Student: A phenylalanine sits on a strand at this site, among lysines and arginines. The target is a CYTH domain-containing protein from Diptera: MSQPDSRNVEVKARLGSDENFNRCVEIAKKICSSEGEIIKQHDVFFNATKGRLKLRFLENTPSQLVQYSRPDTEGAKLSCFKILEVTEPELLKTILDESIGTKGVVKKTRMLFWYNQTRIHLDKVEDLGNFFELEVCLRPEQQVEEGTKIANELVEIFKINQEDLIAEEARRGLIKSRESDAQGLTGFKDPHR

The starting design is a 63-residue minibinder: MRRKITKEEAEEMYRILKKYGNLLDSEEEYKKYADAFENFDPDDEEINEILYEFMDKITDEIL

The two are predicted to dock like this:
């Protein structure tokens, strides 16, 4: 018995100001011909030996236990995940917290739009601010490159600046040739010695 | 290259480290970022890069 992973190609970006967030909302409404869906999410993250594990509490749909991984790559990232709908999420939270421990809690309000096979998320994240996210839901026969092309076209439509894309190790190779290659150059100091 | 981080922005980022730092992979990683915040100098390009690295990493973990 195996449960195949679902695959999304994801792009994430900082939006910063509410003005830029609202600009993106208006673009999403136009291209999707929709007012969007507002979803409040309360994510509880647990320790895991493989990948990431979270329990997502939702108000209007069943809560979900999600196991996922995101290998670091340039640009759009592939996310591989398994989802289990949960009928008793508060009990499951207690079981997991007491058994493996909780890493943290994240709260967000999401505006969701669908554009063809792509979920478009416009998120207000508690403590962190405003974000843009694309999830291109790959069909089994589609290659990652096709999903990346779809994501990049939407990034252009929303006029997302490259500098606002949330990181990956884009400059991993050549930048490491700086004259100071010692970790001590970072100026680590103990102010309490 | 990203702009210089102001002192007020660094203080905000440090509050994020204190609240969400358990999402980082190790105590060593946490200490690296904490030391950079405690020695923050807006004119130190390498400290600015470490703080941006933190924000990218923590945001990716949360989203």
């Amino acid at each position: 018995m195996s449960q195949p992973d679902s695959r999304n190609v994801e792009v994430k970006a900082r939006l910063g100001s509410d003005e830029n967030f609202n600009r993106c909302v208006e673009i999403a409404k136009k291209i999707c011909s929709s007012e969007g869906e507002i979803i409040k999410q309360h994510d509880v993250f647990f320790n895991a030996t493989k990948g990431r594990l979270k329990l997502r509490f939702l108000e209007n749909t069943p809560s979900q236990l999600v196991q996922y991984s995101r290998p670091d790559t340039e640009g759009a990232k592939l996310s591989c995940f398994k989802i289990l709908e949960v009928t008793e999420p508060e009990l499951l939270k207690t079981i997991l917290d007491e058994s493996i421990g909780t890493k943290g809690v994240v709260k967000k309000t999401r505006m969701l739009f669908w554009y063809n096979q792509t979920r478009i998320h416009l998120d207000k994240v508690e403590d962190l601010g405003n974000f843009f996210e694309l999830e291109v839901c790959l069909r089994p026969e589609q290659q990652v490159e096709e999903g990346t092309k779809i994501a990049n076209e939407l990034v252009e439509i929303f006029k997302i600046n490259q500098e606002d894309l949330i990181a990956e190790e884009a400059r991993r190779g050549l930048i490491k040739s700086r004259e100071s290659d010692a970790q001590g150059l970072t100026g680590f100091k103990d102010p309490h010695r | 290259m990203r702009r210089k981080i102001t002192k007020e922005e660094a203080e905000e980022m440090y509050r994020i480290l204190k609240k969400y730092g358990n999402l980082l992979d190790s105590e060593e990683e946490y200490k690296k970022y904490a030391d950079a915040f405690e020695n923050f100098d807006p004119d130190d390009e390498e400290i600015n890069e470490i703080l941006y690295e933190f924000m990218d990493k923590i945001t990716d973990e949360i989203l």

Tutor: Every structure and outcome here comes from computation, not measurement.

Student: Binder E61, on helix 3, forms a salt bridge with target R52. Is the design predicted to bind worse after E61M?

Tutor: No, about the same, so the start remains the running best. M61 lies against target R52 and makes a backbone hydrogen bond to Y68, which may offset the lost bridge.

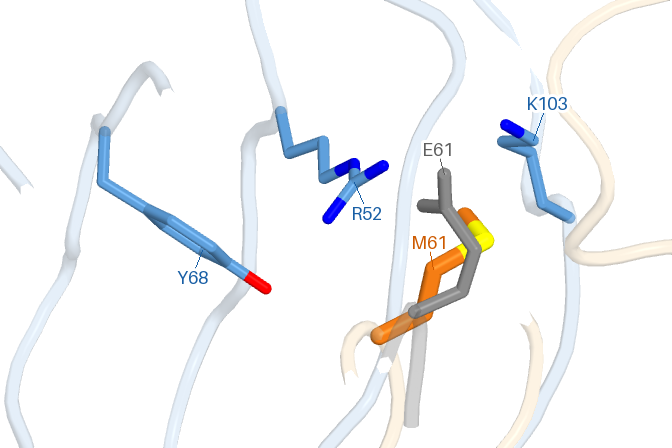
E61M, with the old side chain gray, the new one orange, and target R52, Y68 and K103 blue. Throughout, dashed lines are the polar contacts of just the one model drawn; some don't hold up in repeat predictions, and the text doesn't count them.

Student: Binder D35 has no steady contact, E61 pairs with target R52, and the terminal L63 rests on target K12 and F131. Does the D35W, E61D, L63D variant retain, exceed or fall short of the running best's binding?

Tutor: It is predicted to fall short. No reliable pose emerges, so contacts cannot explain why.

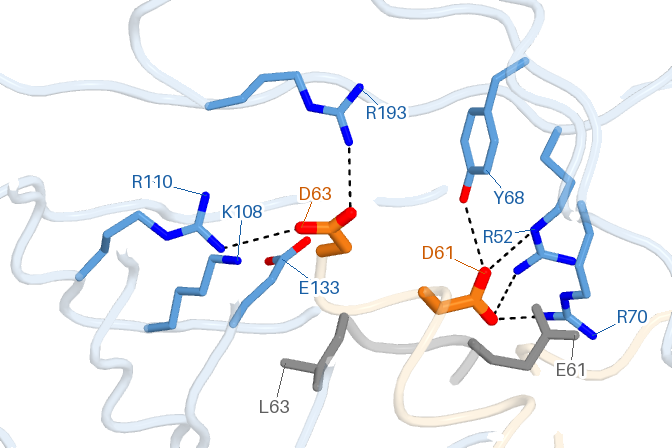
L63D and E61D, with target R52, Y68 and K108.

Student: Like D35, binder A36 on helix 2 lacks a steady contact. What is your verdict on D35I, A36I and L63S: help, hindrance or neither?

Tutor: A predicted hindrance. The binder's placement is again uncertain, and no single mutation can be blamed.

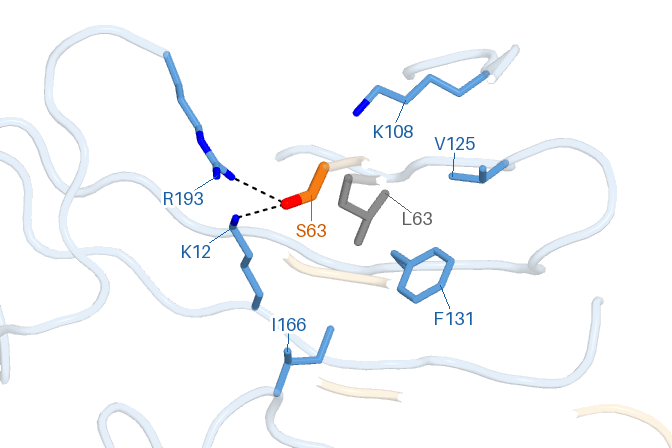
L63S, with target K12, K108 and F131.

Student: I only have budget for improvements. Does K32E, E61D and I62L qualify? Binder K32 has no lasting contact, while I62 sits against target V106 and L128.

Tutor: It doesn't; predicted binding goes down. D61 keeps the bridge to target R52, and L62 adds target F45 to its partners, but binder Y20 loses target V106. Leucine's different shape may unsettle neighbouring packing, though it isn't tested alone.

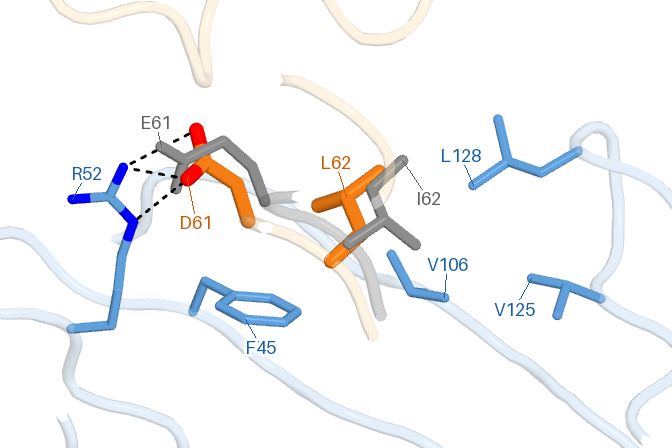
I62L and E61D, with target F45, R52, V106 and L128.

Student: Predict the consequence of E49L, D56S and I62T. Binder E49 has no steady partner; D56 bridges to target R14 and touches A167.

Tutor: Probably weaker engagement. The pose shifts and L49 reaches target G173, but S56 only grazes the target, T62 loses its contacts, and binder M55 gives up a backbone hydrogen bond to target R14. Losing both a salt bridge and hydrophobic packing is a plausible cause.

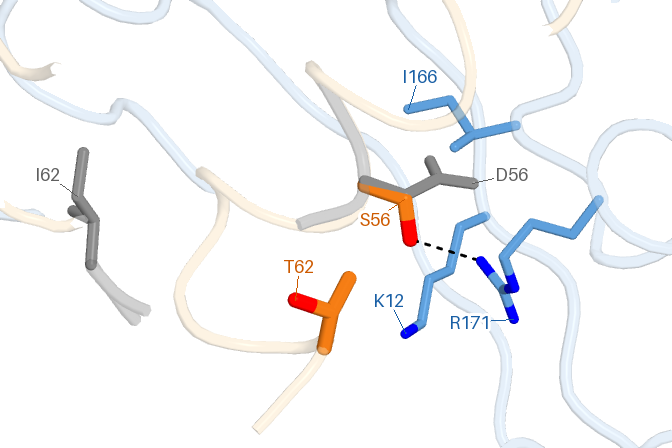
I62T and D56S, with the old binder laid onto the new pose beside target K12, I166 and R171.

Student: Binder D60 bridges to target K12 and K77, with a backbone hydrogen bond to R70. Is binding worse after D60S?

Tutor: No, it is modelled as about the same. S60 merely brushes target I166 and E169, and binder T59 loses target I166. The bridges seem to add little, perhaps because water competes for those charges.

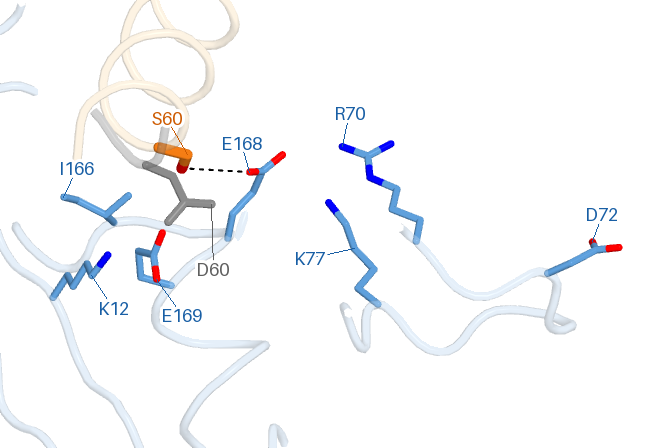
D60S, with target K12, R70, K77 and E169.

Student: L63A trims the leucine lying on target K12 and F131. Does it retain, exceed or fall short of the running best's binding?

Tutor: It retains it in the prediction. A63 still touches target F131 and makes a backbone hydrogen bond to K108, so the full leucine appears dispensable.

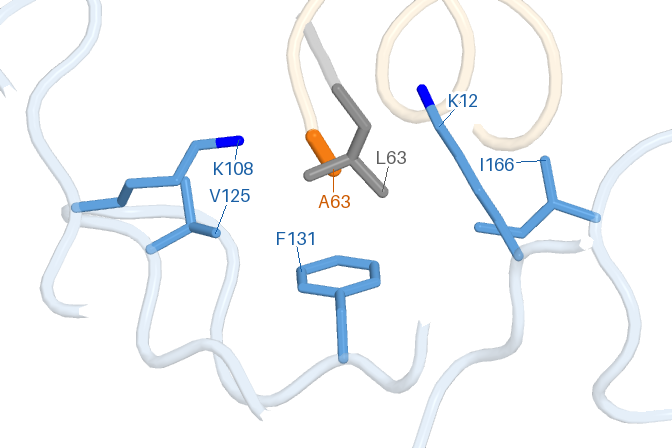
L63A, with target K12, K108 and F131.

Student: Binder E12 grazes target D127, E46 has no steady contact, and D60 holds its lysine bridges. Are E12A, E46N and D60G together a help, a hindrance or neither?

Tutor: Neither, as computed, so the start is still the running best. The pose shifts, A12 and N46 have no partners, and G60 scarcely reaches target K12. Again those bridges look optional.

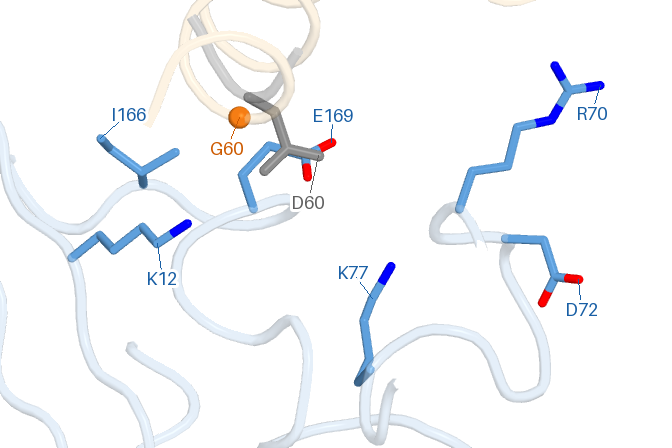
D60G, with target K12, R70 and K77.

Student: Binder N22 only brushes target K103. Does N22Y, with D60K and L63F at the two positions beside target K12, earn a place in my budget?

Tutor: It doesn't; expected binding drops. In a shifted pose, Y22 meets target F45, K103 and G104, and F63 keeps leucine's partners. K60 finds no contact, and binder D56 loses target A167. Lysine may be unwelcome among the target's positive charges, though the aromatic rings could also contribute.

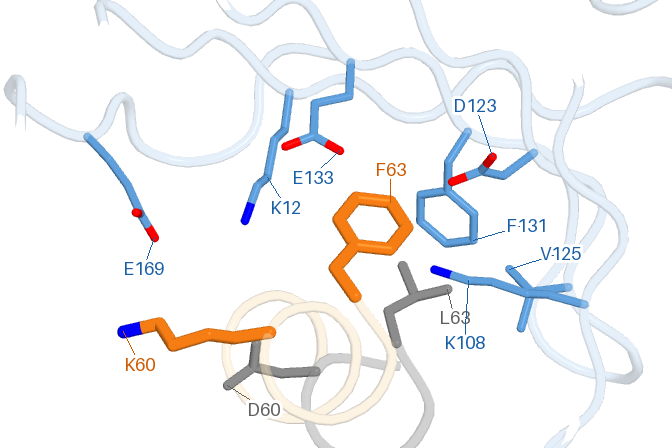
L63F and D60K, with target K12, K108 and F131.

Student: Binder R2 lies near the like charge of target R14, and E38 has no steady contact. What do R2Q and E38A do to engagement, together with L63F beside target F131?

Tutor: They probably weaken it. There is no dependable pose from which to read a reason.

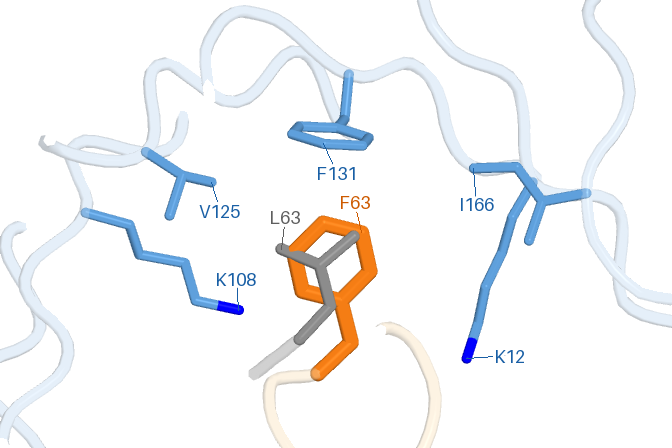
L63F, with target K12, V125 and F131.

Student: Is binding worse after N22K alone, replacing the helix 1 asparagine that skims target K103?

Tutor: No, it is predicted to be better, and N22K enters the running best. K22 lies against target K103, and binder I16, D60 and E61 add contacts with target D127, K12 and R52 respectively. Despite their like charges, the lysines may pack through their hydrocarbon stems.

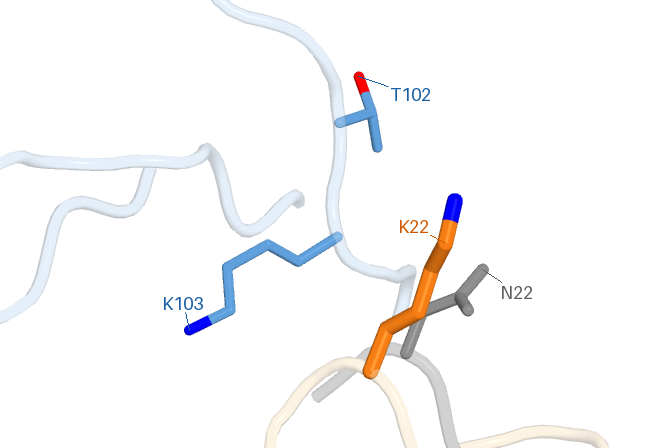
N22K, with target T102 and K103.

Student: Binder E12 grazes target D127, T59 rests on target F131 and I166, and I62 on target V106 and L128. Does E12Y, T59I and I62V retain, exceed or fall short of the running best's binding?

Tutor: It exceeds it in the prediction, and all three carry forward. The pose shifts, and Y12 hydrogen-bonds to the backbone of target D127. I59 and V62 keep the old partners, with V62 adding a backbone hydrogen bond to target K108. Binder K22, D56 and I58 gain target T102, R171 and L128 respectively. Isoleucine plausibly suits that nonpolar patch better than threonine, but the credit cannot be divided.

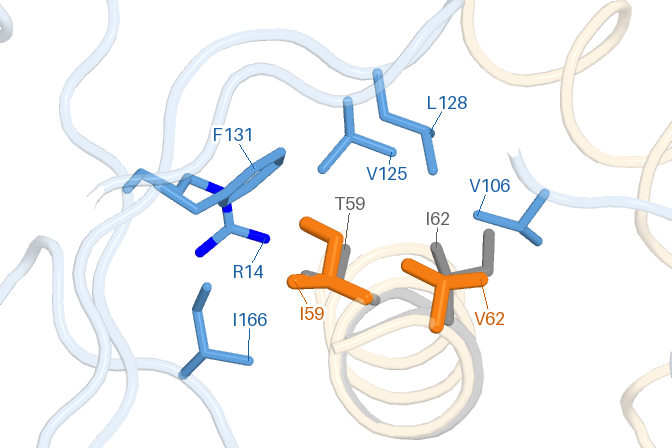
I62V and T59I, with target V106, L128, F131 and I166.

Student: Binder L23 leans on target F45 and K103, D25 bridges to target R52 and K103, and E61 also pairs with R52. Your verdict on L23P, D25N and E61R?

Tutor: A large predicted hindrance, with no trustworthy pose. From chemistry alone, proline may disrupt helix 1, while target R52 loses its acidic partners and faces another arginine.

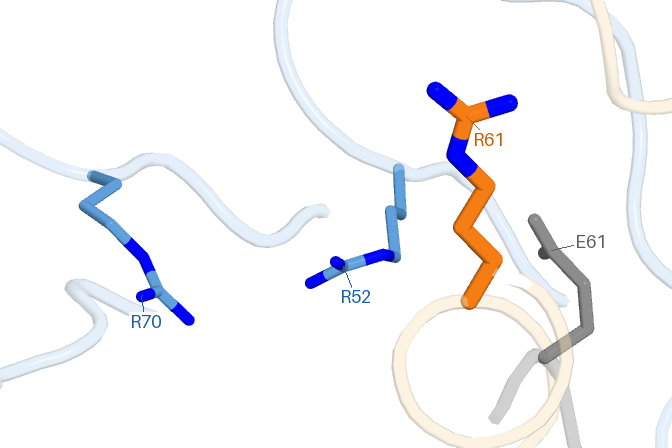
E61R, with target R52 and R70.

Student: Binder Y14 and N48 have no steady contacts, and E61 still bridges to target R52. Does Y14A, N48Q and E61I qualify for my budget?

Tutor: It qualifies; predicted binding goes up, making this the running best. A14 and Q48 have no partners, while I61 nestles against target F45 and R52 and makes a backbone hydrogen bond to Y68. Target L128 trades binder V62 for I59. The new packing may outweigh binder D60 losing target K77 and binder K57 approaching the positive target R52, although E61I isn't isolated.

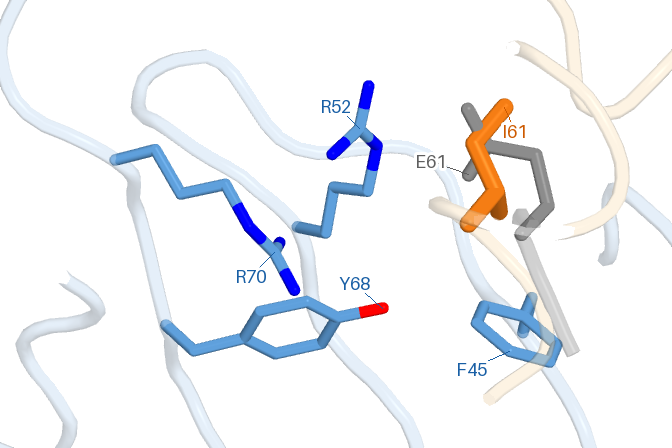
E61I, with target F45, R52 and Y68.

Student: Binder M1 has no steady contact, D60 now bridges to target K12 and R70, and L63 touches target K12, D123 and F131, with a backbone hydrogen bond to K108. Predict the consequence of M1Y, D60E and L63Y.

Tutor: Probably weaker engagement, so the running best stands. E60 bridges to target R52 and R70, and Y63 adds target V125 and hydrogen bonds to K12 and D123. However, binder D56, I59 and I61 lose target I166, L128 and F45 respectively. The larger side chains may be displacing their neighbours on helix 3.

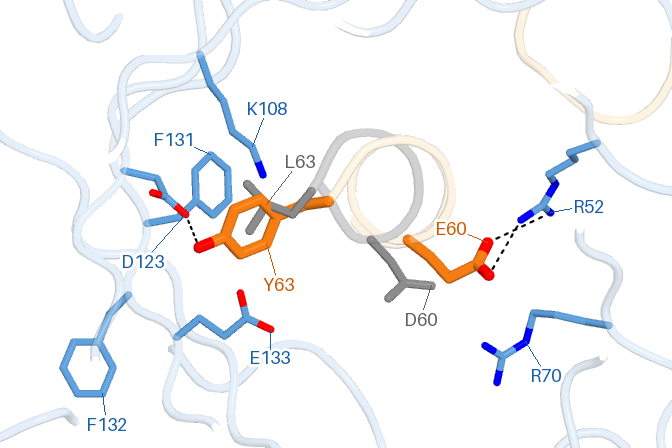
L63Y and D60E, with target R52, R70, D123 and F131.

Student: Which design is best overall?

Tutor: The one carrying E12Y, Y14A, N22K, N48Q, T59I, E61I and I62V. It is predicted to bind far better than the start, with a confidently modelled interface: MRRKITKEEAEYMARILKKYGKLLDSEEEYKKYADAFENFDPDDEEIQEILYEFMDKIIDIVL

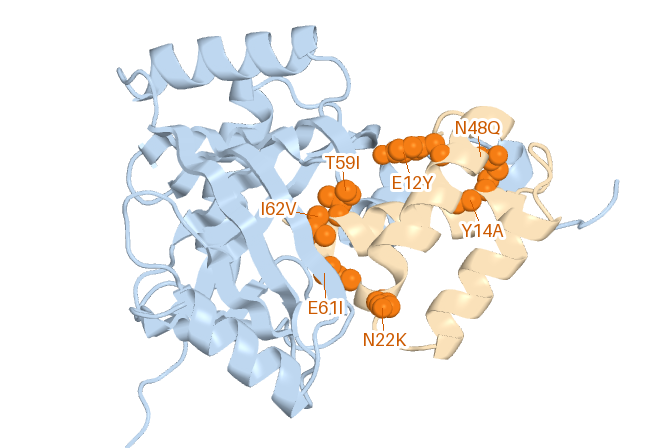
The final complex, with the target pale blue, the binder pale orange, and side chains that differ from the start as orange spheres.

Student: What does this target want from a binder?

Tutor: The predictions favor aliphatic side chains at the end of helix 3. Binder I58 and I59 together cover target L128, F131 and I166, I61 meets target F45 and R52, and V62 sits on target V106. Acidic binder residues flank them: D56 pairs with target R14, and D25 with target R52.

On helix 1, they favor binder Y12, I16, K19 and Y20 around target D127, supplying hydrogen bonds, packing and a complementary charge, with binder K22 and L23 against target K103. Binder position 60 tolerates small neutral residues, and 63 accepts leucine or alanine.

They disfavor polar or aromatic residues at binder position 63, leucine or threonine at 62, aspartate or arginine at 61, lysine or glutamate at 60, serine at 56, asparagine at 25 and proline at 23. Each of those appears only alongside other mutations, so the individual warnings are tentative.